Designing a minibinder against a Leptospira DUF1499 protein

The target is a DUF1499 domain-containing protein from Leptospira, possibly a single domain of it: MRNHKSTTAITLSFVVMLLTNCTGTRPDNLGIRTGKLLDCPKTPNCINSFSDPSDKEHFRNPEPYKKPTSEAMGILKQRILSFPRTKIIKEENNYLYVEFTSLLMRYVDDVEFYFDEKSKLLHFRSASRLGKSDLGVNRKRIETLLKEIEI

The starting design is a 67-residue minibinder: QEKLSLKKLKKRIFRSFLNIIKSILGSIYGDDYFSDDNIFYAELKRDMSFFFKKYFGFDEDFLFDDQ

Modelled complex:
Amino acid sequence: MRNHKSTTAITLSFVVMLLTNCTGTRPDNLGIRTGKLLDCPKTPNCINSFSDPSDKEHFRNPEPYKKPTSEAMGILKQRILSFPRTKIIKEENNYLYVEFTSLLMRYVDDVEFYFDEKSKLLHFRSASRLGKSDLGVNRKRIETLLKEIEI
Amino acid sequence: QEKLSLKKLKKRIFRSFLNIIKSILGSIYGDDYFSDDNIFYAELKRDMSFFFKKYFGFDEDFLFDDQ
Repeated sequence: MRNHKSTTAITLSFVVMLLTNCTGTRPDNLGIRTGKLLDCPKTPNCINSFSDPSDKEHFRNPEPYKKPTSEAMGILKQRILSFPRTKIIKEENNYLYVEFTSLLMRYVDDVEFYFDEKSKLLHFRSASRLGKSDLGVNRKRIETLLKEIEI
Repeated sequence: QEKLSLKKLKKRIFRSFLNIIKSILGSIYGDDYFSDDNIFYAELKRDMSFFFKKYFGFDEDFLFDDQ
């Protein structure tokens, strides 16, 4: 039988977490501009394949892809939609914008994907809407989504 | 000296709550769901860290950086 004091503390914590909402406001300045995605802010809660490679906090290499863009997009979408709490906000032939919402605090990360057909590179930007640090979540999400992806 | 002891106490409290939630969710979804490299565990840690920072004033840096 569970410890009564531990069960009560867990229950109260869940109730407070469910009453908390840190969704923020959806940005209106995202998208492809001049062949690139929006720069990261200075805060360490953003990963961007267009960042300067010397900016280790924000940079991650783009992902090469071999398949036709429409097929690679379909593969990426299936993997994204296998994640909980995802919402596709915008989809174009070479561009995908997805919201990822956290379970308890409801923090939203805005994630963009851009298939550059000239370079055959999949570019991305994954950034938290609120806060200063994301404790590495945006980088880990991108790495998980792209791990061994056959595009 | 007193700040150091309080910091260690806050860290123990936070880790105890995290471990309890991890145990409950692990029994439902499986142990691999909360491995150190798992994105869903990373999201849970972020959520709990921000909750304790926002409502209890815990410094998020010491909750994960020190043993």

All structures here are computed, and every binding outcome is a prediction drawn from scoring a modeled interface.

The binder rests mainly on its second helix. At one end, I39 and F40 pack against target F83. In the middle, E43 forms salt bridges with target R85 and R141, R46 forms one with target D109, and D47 hydrogen-bonds to target S102 and the loop backbone after it. Further along, F50 lies on target Y107 and F51 on target V16, M17 and M105. Each trial alters the best design so far, called the parent, and replacement positions always refer to the binder.

What comes of L to K at position 4 and K to R at position 10? Predicted binding stays about the same. Both sit in the first helix, with no steady target contact before or after, which probably explains the indifference.

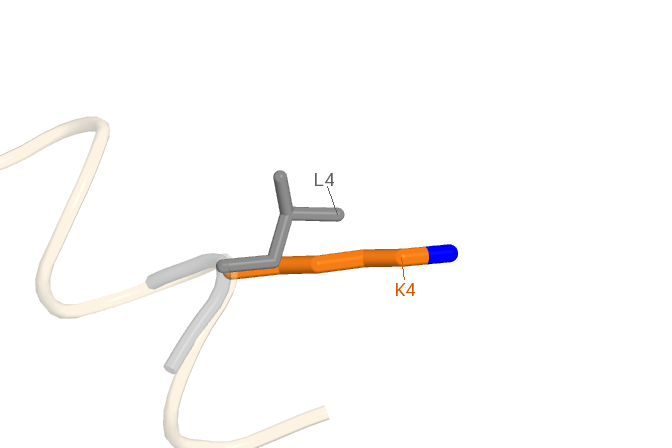
L to K at position 4, with the old binder laid onto the new pose and no target residue near enough to draw; close-ups show old side chains gray, new ones orange and target residues blue. Only one of the repeated predictions is pictured each time, with dashes for its possible hydrogen bonds; the text counts only contacts that most of the models share.

How does I to L at position 39 fare? The score is essentially unchanged. Leucine packs on target F83, K140, R141 and T144 just as isoleucine does, although binder F40 loses its packing. Either aliphatic shape seems to fit here.

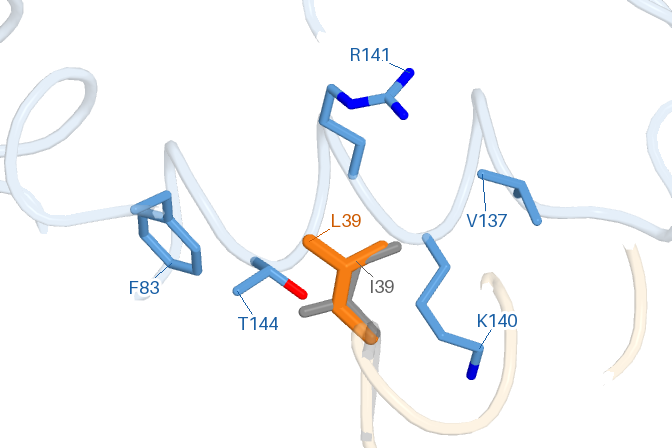
I to L at position 39, with target F83, V137, K140, R141 and T144.

What about I to N at position 39 with D to Y at position 47? The pair is predicted to destabilize the complex severely, and no reliable pose emerges. Asparagine puts a polar group where a hydrocarbon packed, while tyrosine swaps a compact hydrogen-bond acceptor for a bulky ring. Either could be responsible.

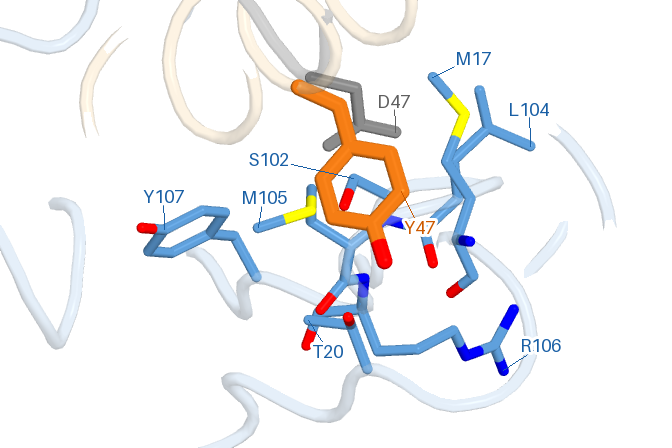
D to Y at position 47, laid onto the earlier pose, with target S102, L104, M105 and Y107.

What does N to T at position 38 do? It is predicted to strengthen binding, and this design becomes the parent. Both residues merely graze target K140 from the loop before the second helix. Elsewhere, binder D37 gains a backbone hydrogen bond to target K140, and binder L25 and M48 pick up target F14 and M17, while A42 and D47 of the binder each lose a contact. Threonine may help indirectly, by settling the start of the helix.

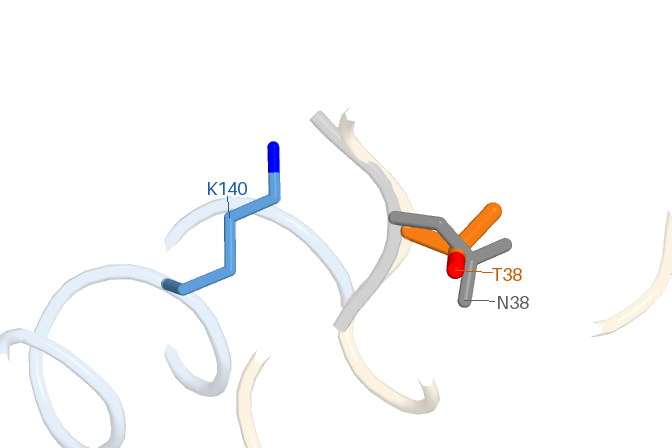
N to T at position 38, with target K140.

How do K to L at position 54 and E to P at position 60 compare? The variant is superior by the score and takes over as parent. Lysine packs on target T20, whereas leucine only brushes T20 and M105. In the loop, a faint touch on target S133 shifts to L135. These contacts explain little; less charge near a hydrophobic patch or a stiffer loop might help.

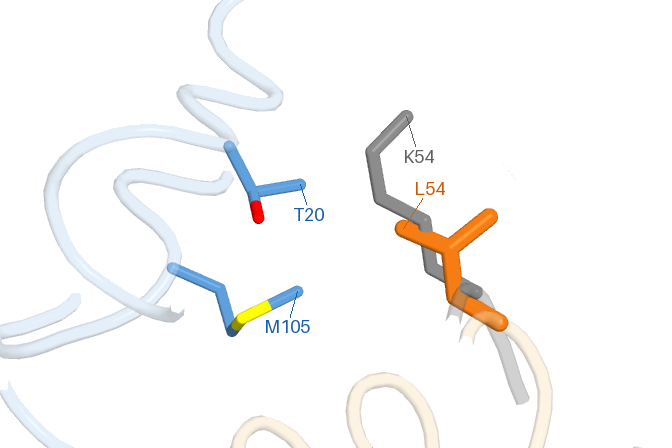
K to L at position 54, with target T20 and M105.

What follows from R to K at position 46? No appreciable change in binding is predicted. Lysine keeps the salt bridge to target D109 and the hydrogen bond to S128, and adds packing on Y107. Either positive side chain appears to serve, and the parent keeps arginine.

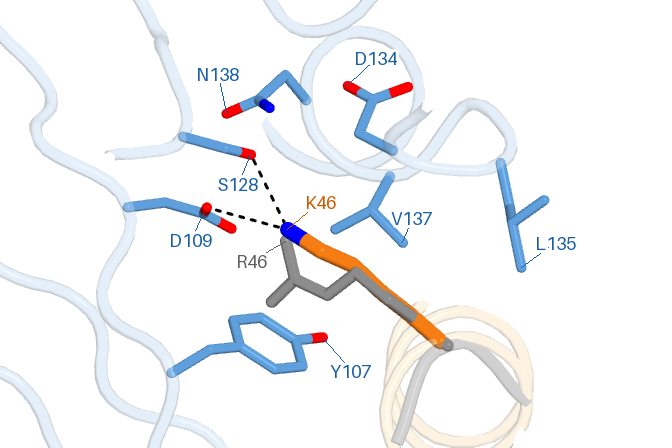
R to K at position 46, with target Y107, D109, S128 and D134.

And K to F at position 45 with R to F at position 46? Binding is predicted to weaken drastically, and the model cannot place the binder with confidence. Binder K45 hardly reaches target L135, but R46 pairs with target D109 and S128. Phenylalanine can make neither polar bond, so position 46 is the likelier cause.

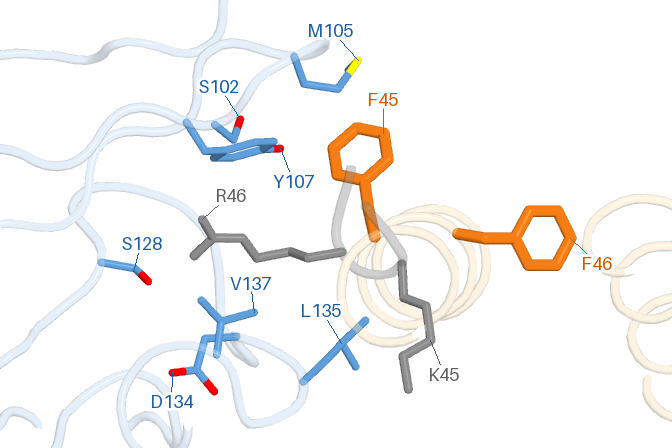
K to F at position 45 and R to F at position 46, laid onto the earlier pose, with target Y107, S128, D134 and L135.

What is the effect of I to Y at position 24 and F to L at position 64? The variant scores level with the parent. Tyrosine packs on target F14 from the first helix as isoleucine does, and leucine sits a little more closely on target L135. Both hydrophobic contacts seem to tolerate a different shape.

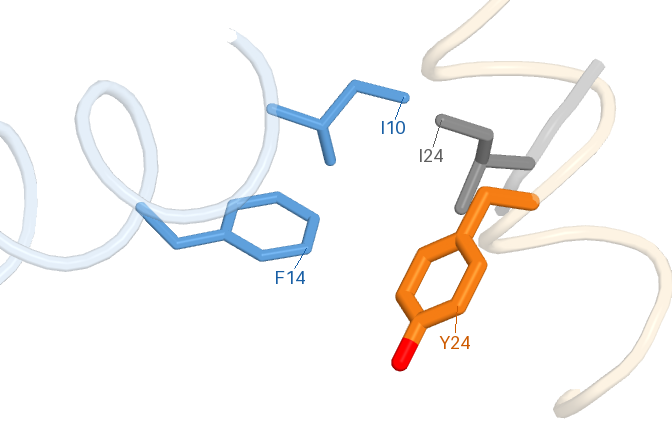
I to Y at position 24, with target I10 and F14.

Where do F to M at position 34 and D to Y at position 61 lead? Together these loop replacements are predicted to weaken binding. Methionine gives up a light touch on target L103, and binder L25 leaves target F14. Tyrosine, unlike aspartate, reaches the target, hydrogen-bonding to S133 and packing on L135. The additions evidently do not make up for whatever is lost.

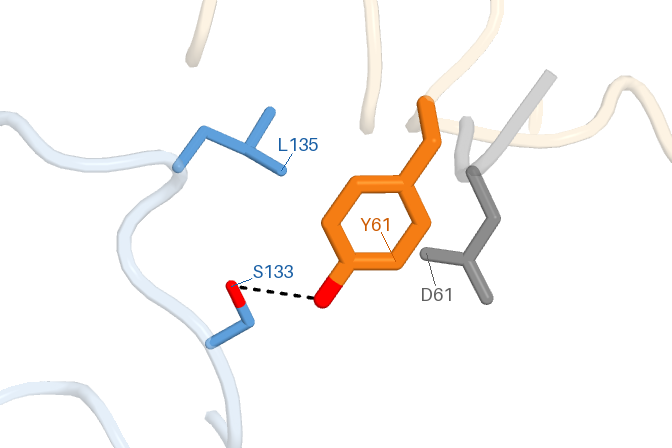
D to Y at position 61, with the old binder laid onto the new pose, and target S133 and L135.

How does the complex respond to D to S at position 37 and F to Y at position 50? Its predicted stability holds steady. The bond from position 37 to target K140 involves backbone and survives the replacement. Tyrosine stays on target Y107 and adds a hydrogen bond to the S133 backbone, with no visible net benefit.

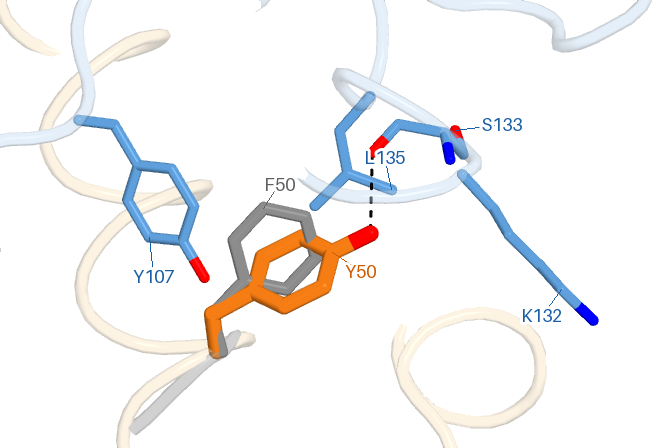
F to Y at position 50, with target Y107, K132, S133 and L135.

What happens with Y to M at position 29 and D to T at position 61? This design is inferior by the score. Methionine loses tyrosine's packing on target L103, and binder L25 slips from L103 to L104, while threonine newly meets target L135. Uncovering L103 may be the cost, though both trials that remove binder D61 fall behind, so that aspartate could matter too.

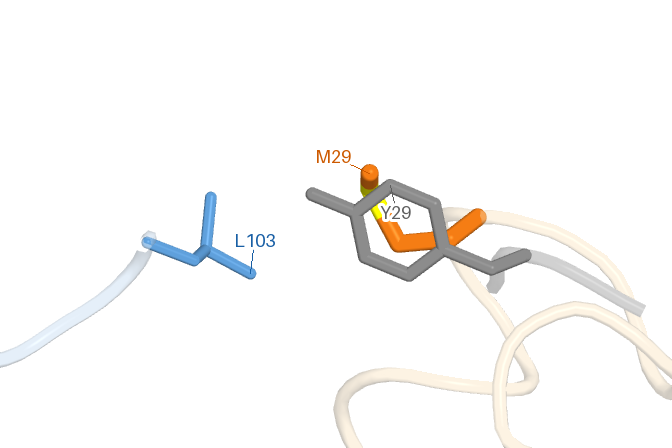
Y to M at position 29, with target L103.

What do L to A at position 54 and F to S at position 64 bring? They are predicted to destabilize the complex. The shorter side chains lose light contacts with target T20 and M105, and with target L135, respectively. Even glancing hydrophobic cover may be worth having.

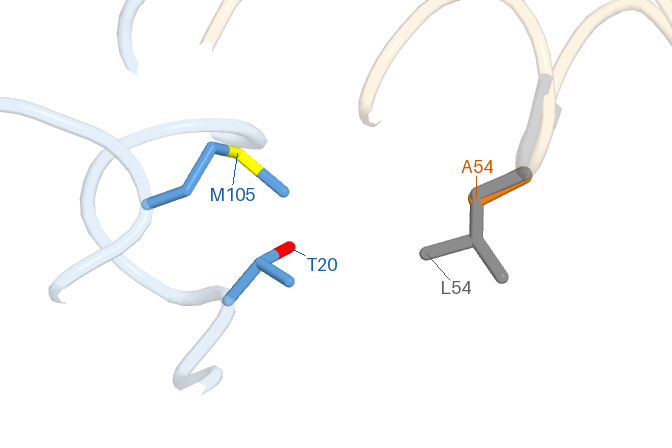
L to A at position 54, with target T20 and M105.

How do L to F at position 44 and D to Q at position 47 turn out? The design is far inferior by the score. Yet phenylalanine packs more fully on target L104, and glutamine keeps the hydrogen bonds to target S102 and the L104 and M105 backbone. Binder L25, however, loses target F14 and L103. The added bulk may displace the first helix, or glutamine's neutral amide may bond more weakly than aspartate's charged group.

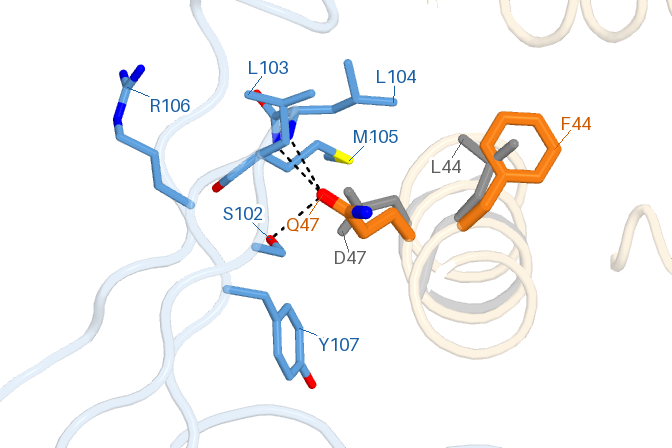
L to F at position 44 and D to Q at position 47, with target S102, L103, L104 and M105.

What results from F to V at position 17 and F to G at position 50? Predicted binding hardly moves. Valine no longer reaches target S13, and glycine only skims target M105 and Y107. Binder R46 now packs on Y107, perhaps compensating. Neither ring appears essential.

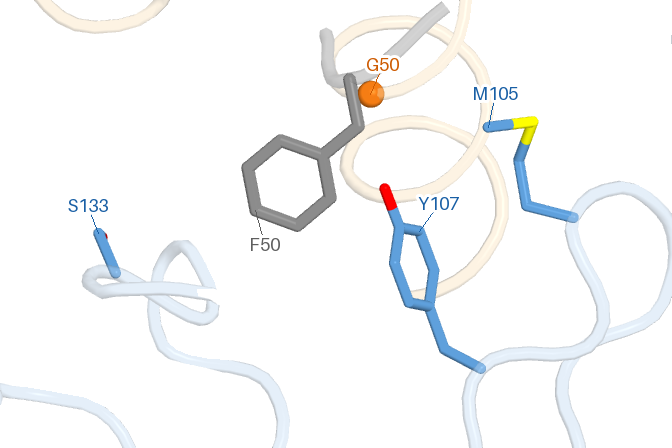
F to G at position 50, with target M105, Y107 and S133.

What about I to V at position 24 with T to D at position 38? The pair is predicted to weaken binding sharply. Valine falls short of target F14. Aspartate packs on target K140 without forming a salt bridge, while binder D37 and I39 lose their hold on that lysine and binder F40 leaves target F83. This end of the interface seems to shift, but neither replacement can be singled out.

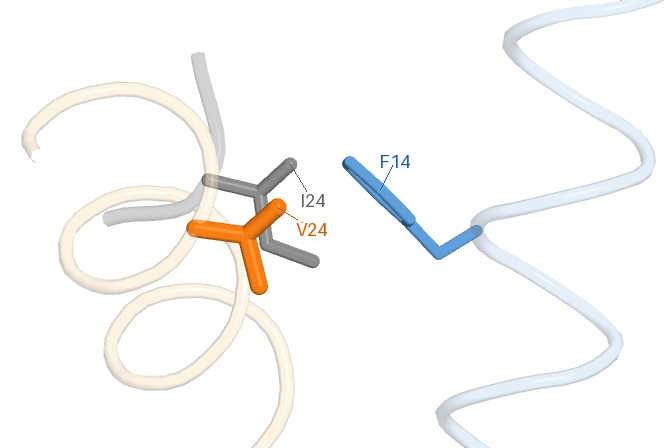
I to V at position 24, with the old binder laid onto the new pose, and target F14.

How does D to Y at position 47 behave alongside L to T at position 54? A large destabilization is predicted, with no trustworthy pose. Threonine takes away leucine's slight reach toward target T20 and M105. Tyrosine at 47 has now given this result with two different partners, suggesting that its ring cannot stand in for aspartate against the target loop.

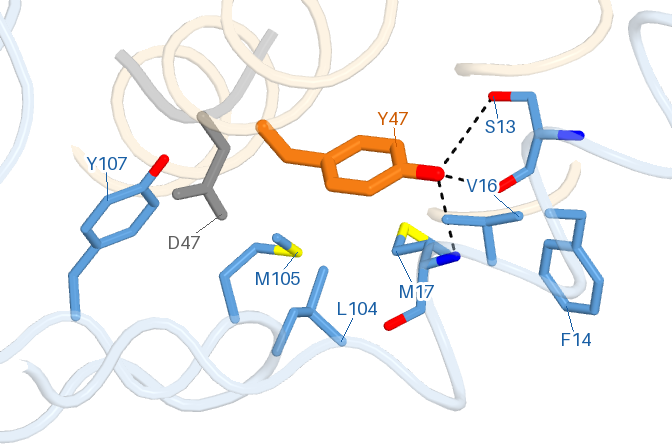
D to Y at position 47, laid onto the earlier pose, with target M17, L104, M105 and Y107.

What comes of R to L at position 46 and F to V at position 64? The score puts this variant far below the parent. Leucine packs on target Y107, D134, L135 and V137, but the bonds to D109 and S128 disappear. Valine, like phenylalanine, only brushes target L135. Since lysine is tolerated at 46, the missing positive group is the probable cause.

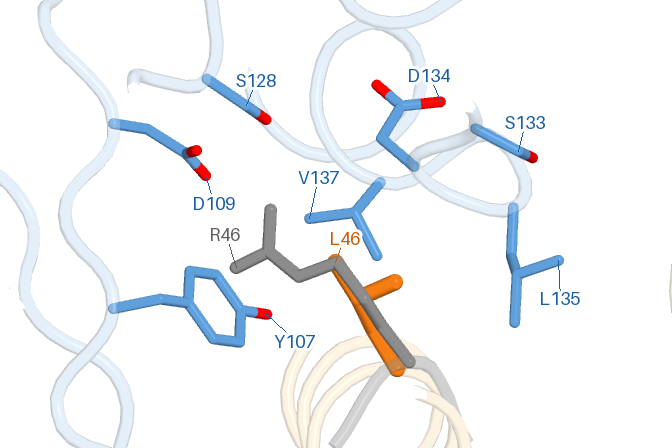
R to L at position 46, with target Y107, D109, S128 and V137.

What do F to E at position 40 and F to A at position 50 do? They are predicted to stabilize the complex, and both are carried forward. Glutamate trades packing on target F83 and P84 for a salt bridge with R85, which binder E43 also engages. Alanine still touches target Y107, now joined by binder R46. The new charge pair is a plausible source of the gain, although neither replacement is tested alone.

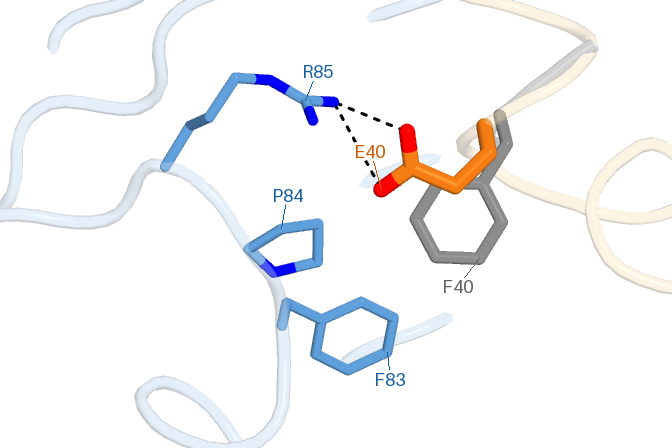
F to E at position 40, with target F83, P84 and R85.

The best design overall carries T38, E40, A50, L54 and P60. It is far superior to the start by the score, and its predicted interface is confident: QEKLSLKKLKKRIFRSFLNIIKSILGSIYGDDYFSDDTIEYAELKRDMSAFFKLYFGFDPDFLFDDQ

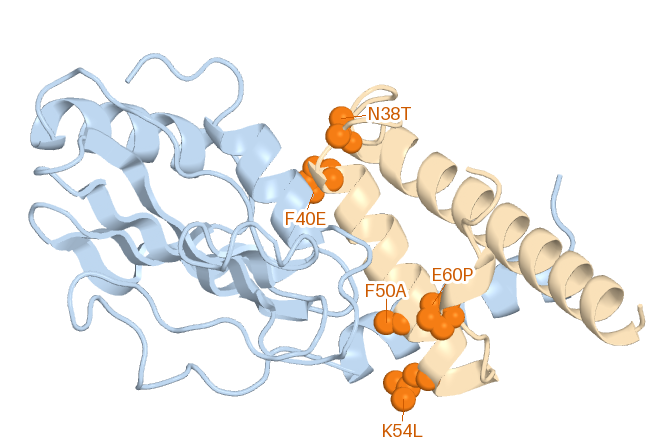
The whole final complex, with the target pale blue, the binder pale orange and side chains that differ from the start as orange spheres.

What does this target want from a binder? The predictions favor a helix with polar anchors in the middle: arginine or lysine at 46 for target D109 and S128, aspartate at 47 for target S102 and its adjoining loop, and glutamates at 40 and 43 facing target R85 and R141. Around these, they favor isoleucine or leucine at 39 against target F83, threonine at 38, and hydrophobic cover of target F14, M17, L103 and M105 by binder I24, L25, M48 and F51, though the last three are never varied. Position 50 can be small or aromatic.

The predictions argue against hydrophobic residues at 46 and larger ones at 47 and, less certainly, against trimming side chains at 24, 29, 54 and 64 or replacing binder D61. Added contacts alone do not ensure stronger predicted binding.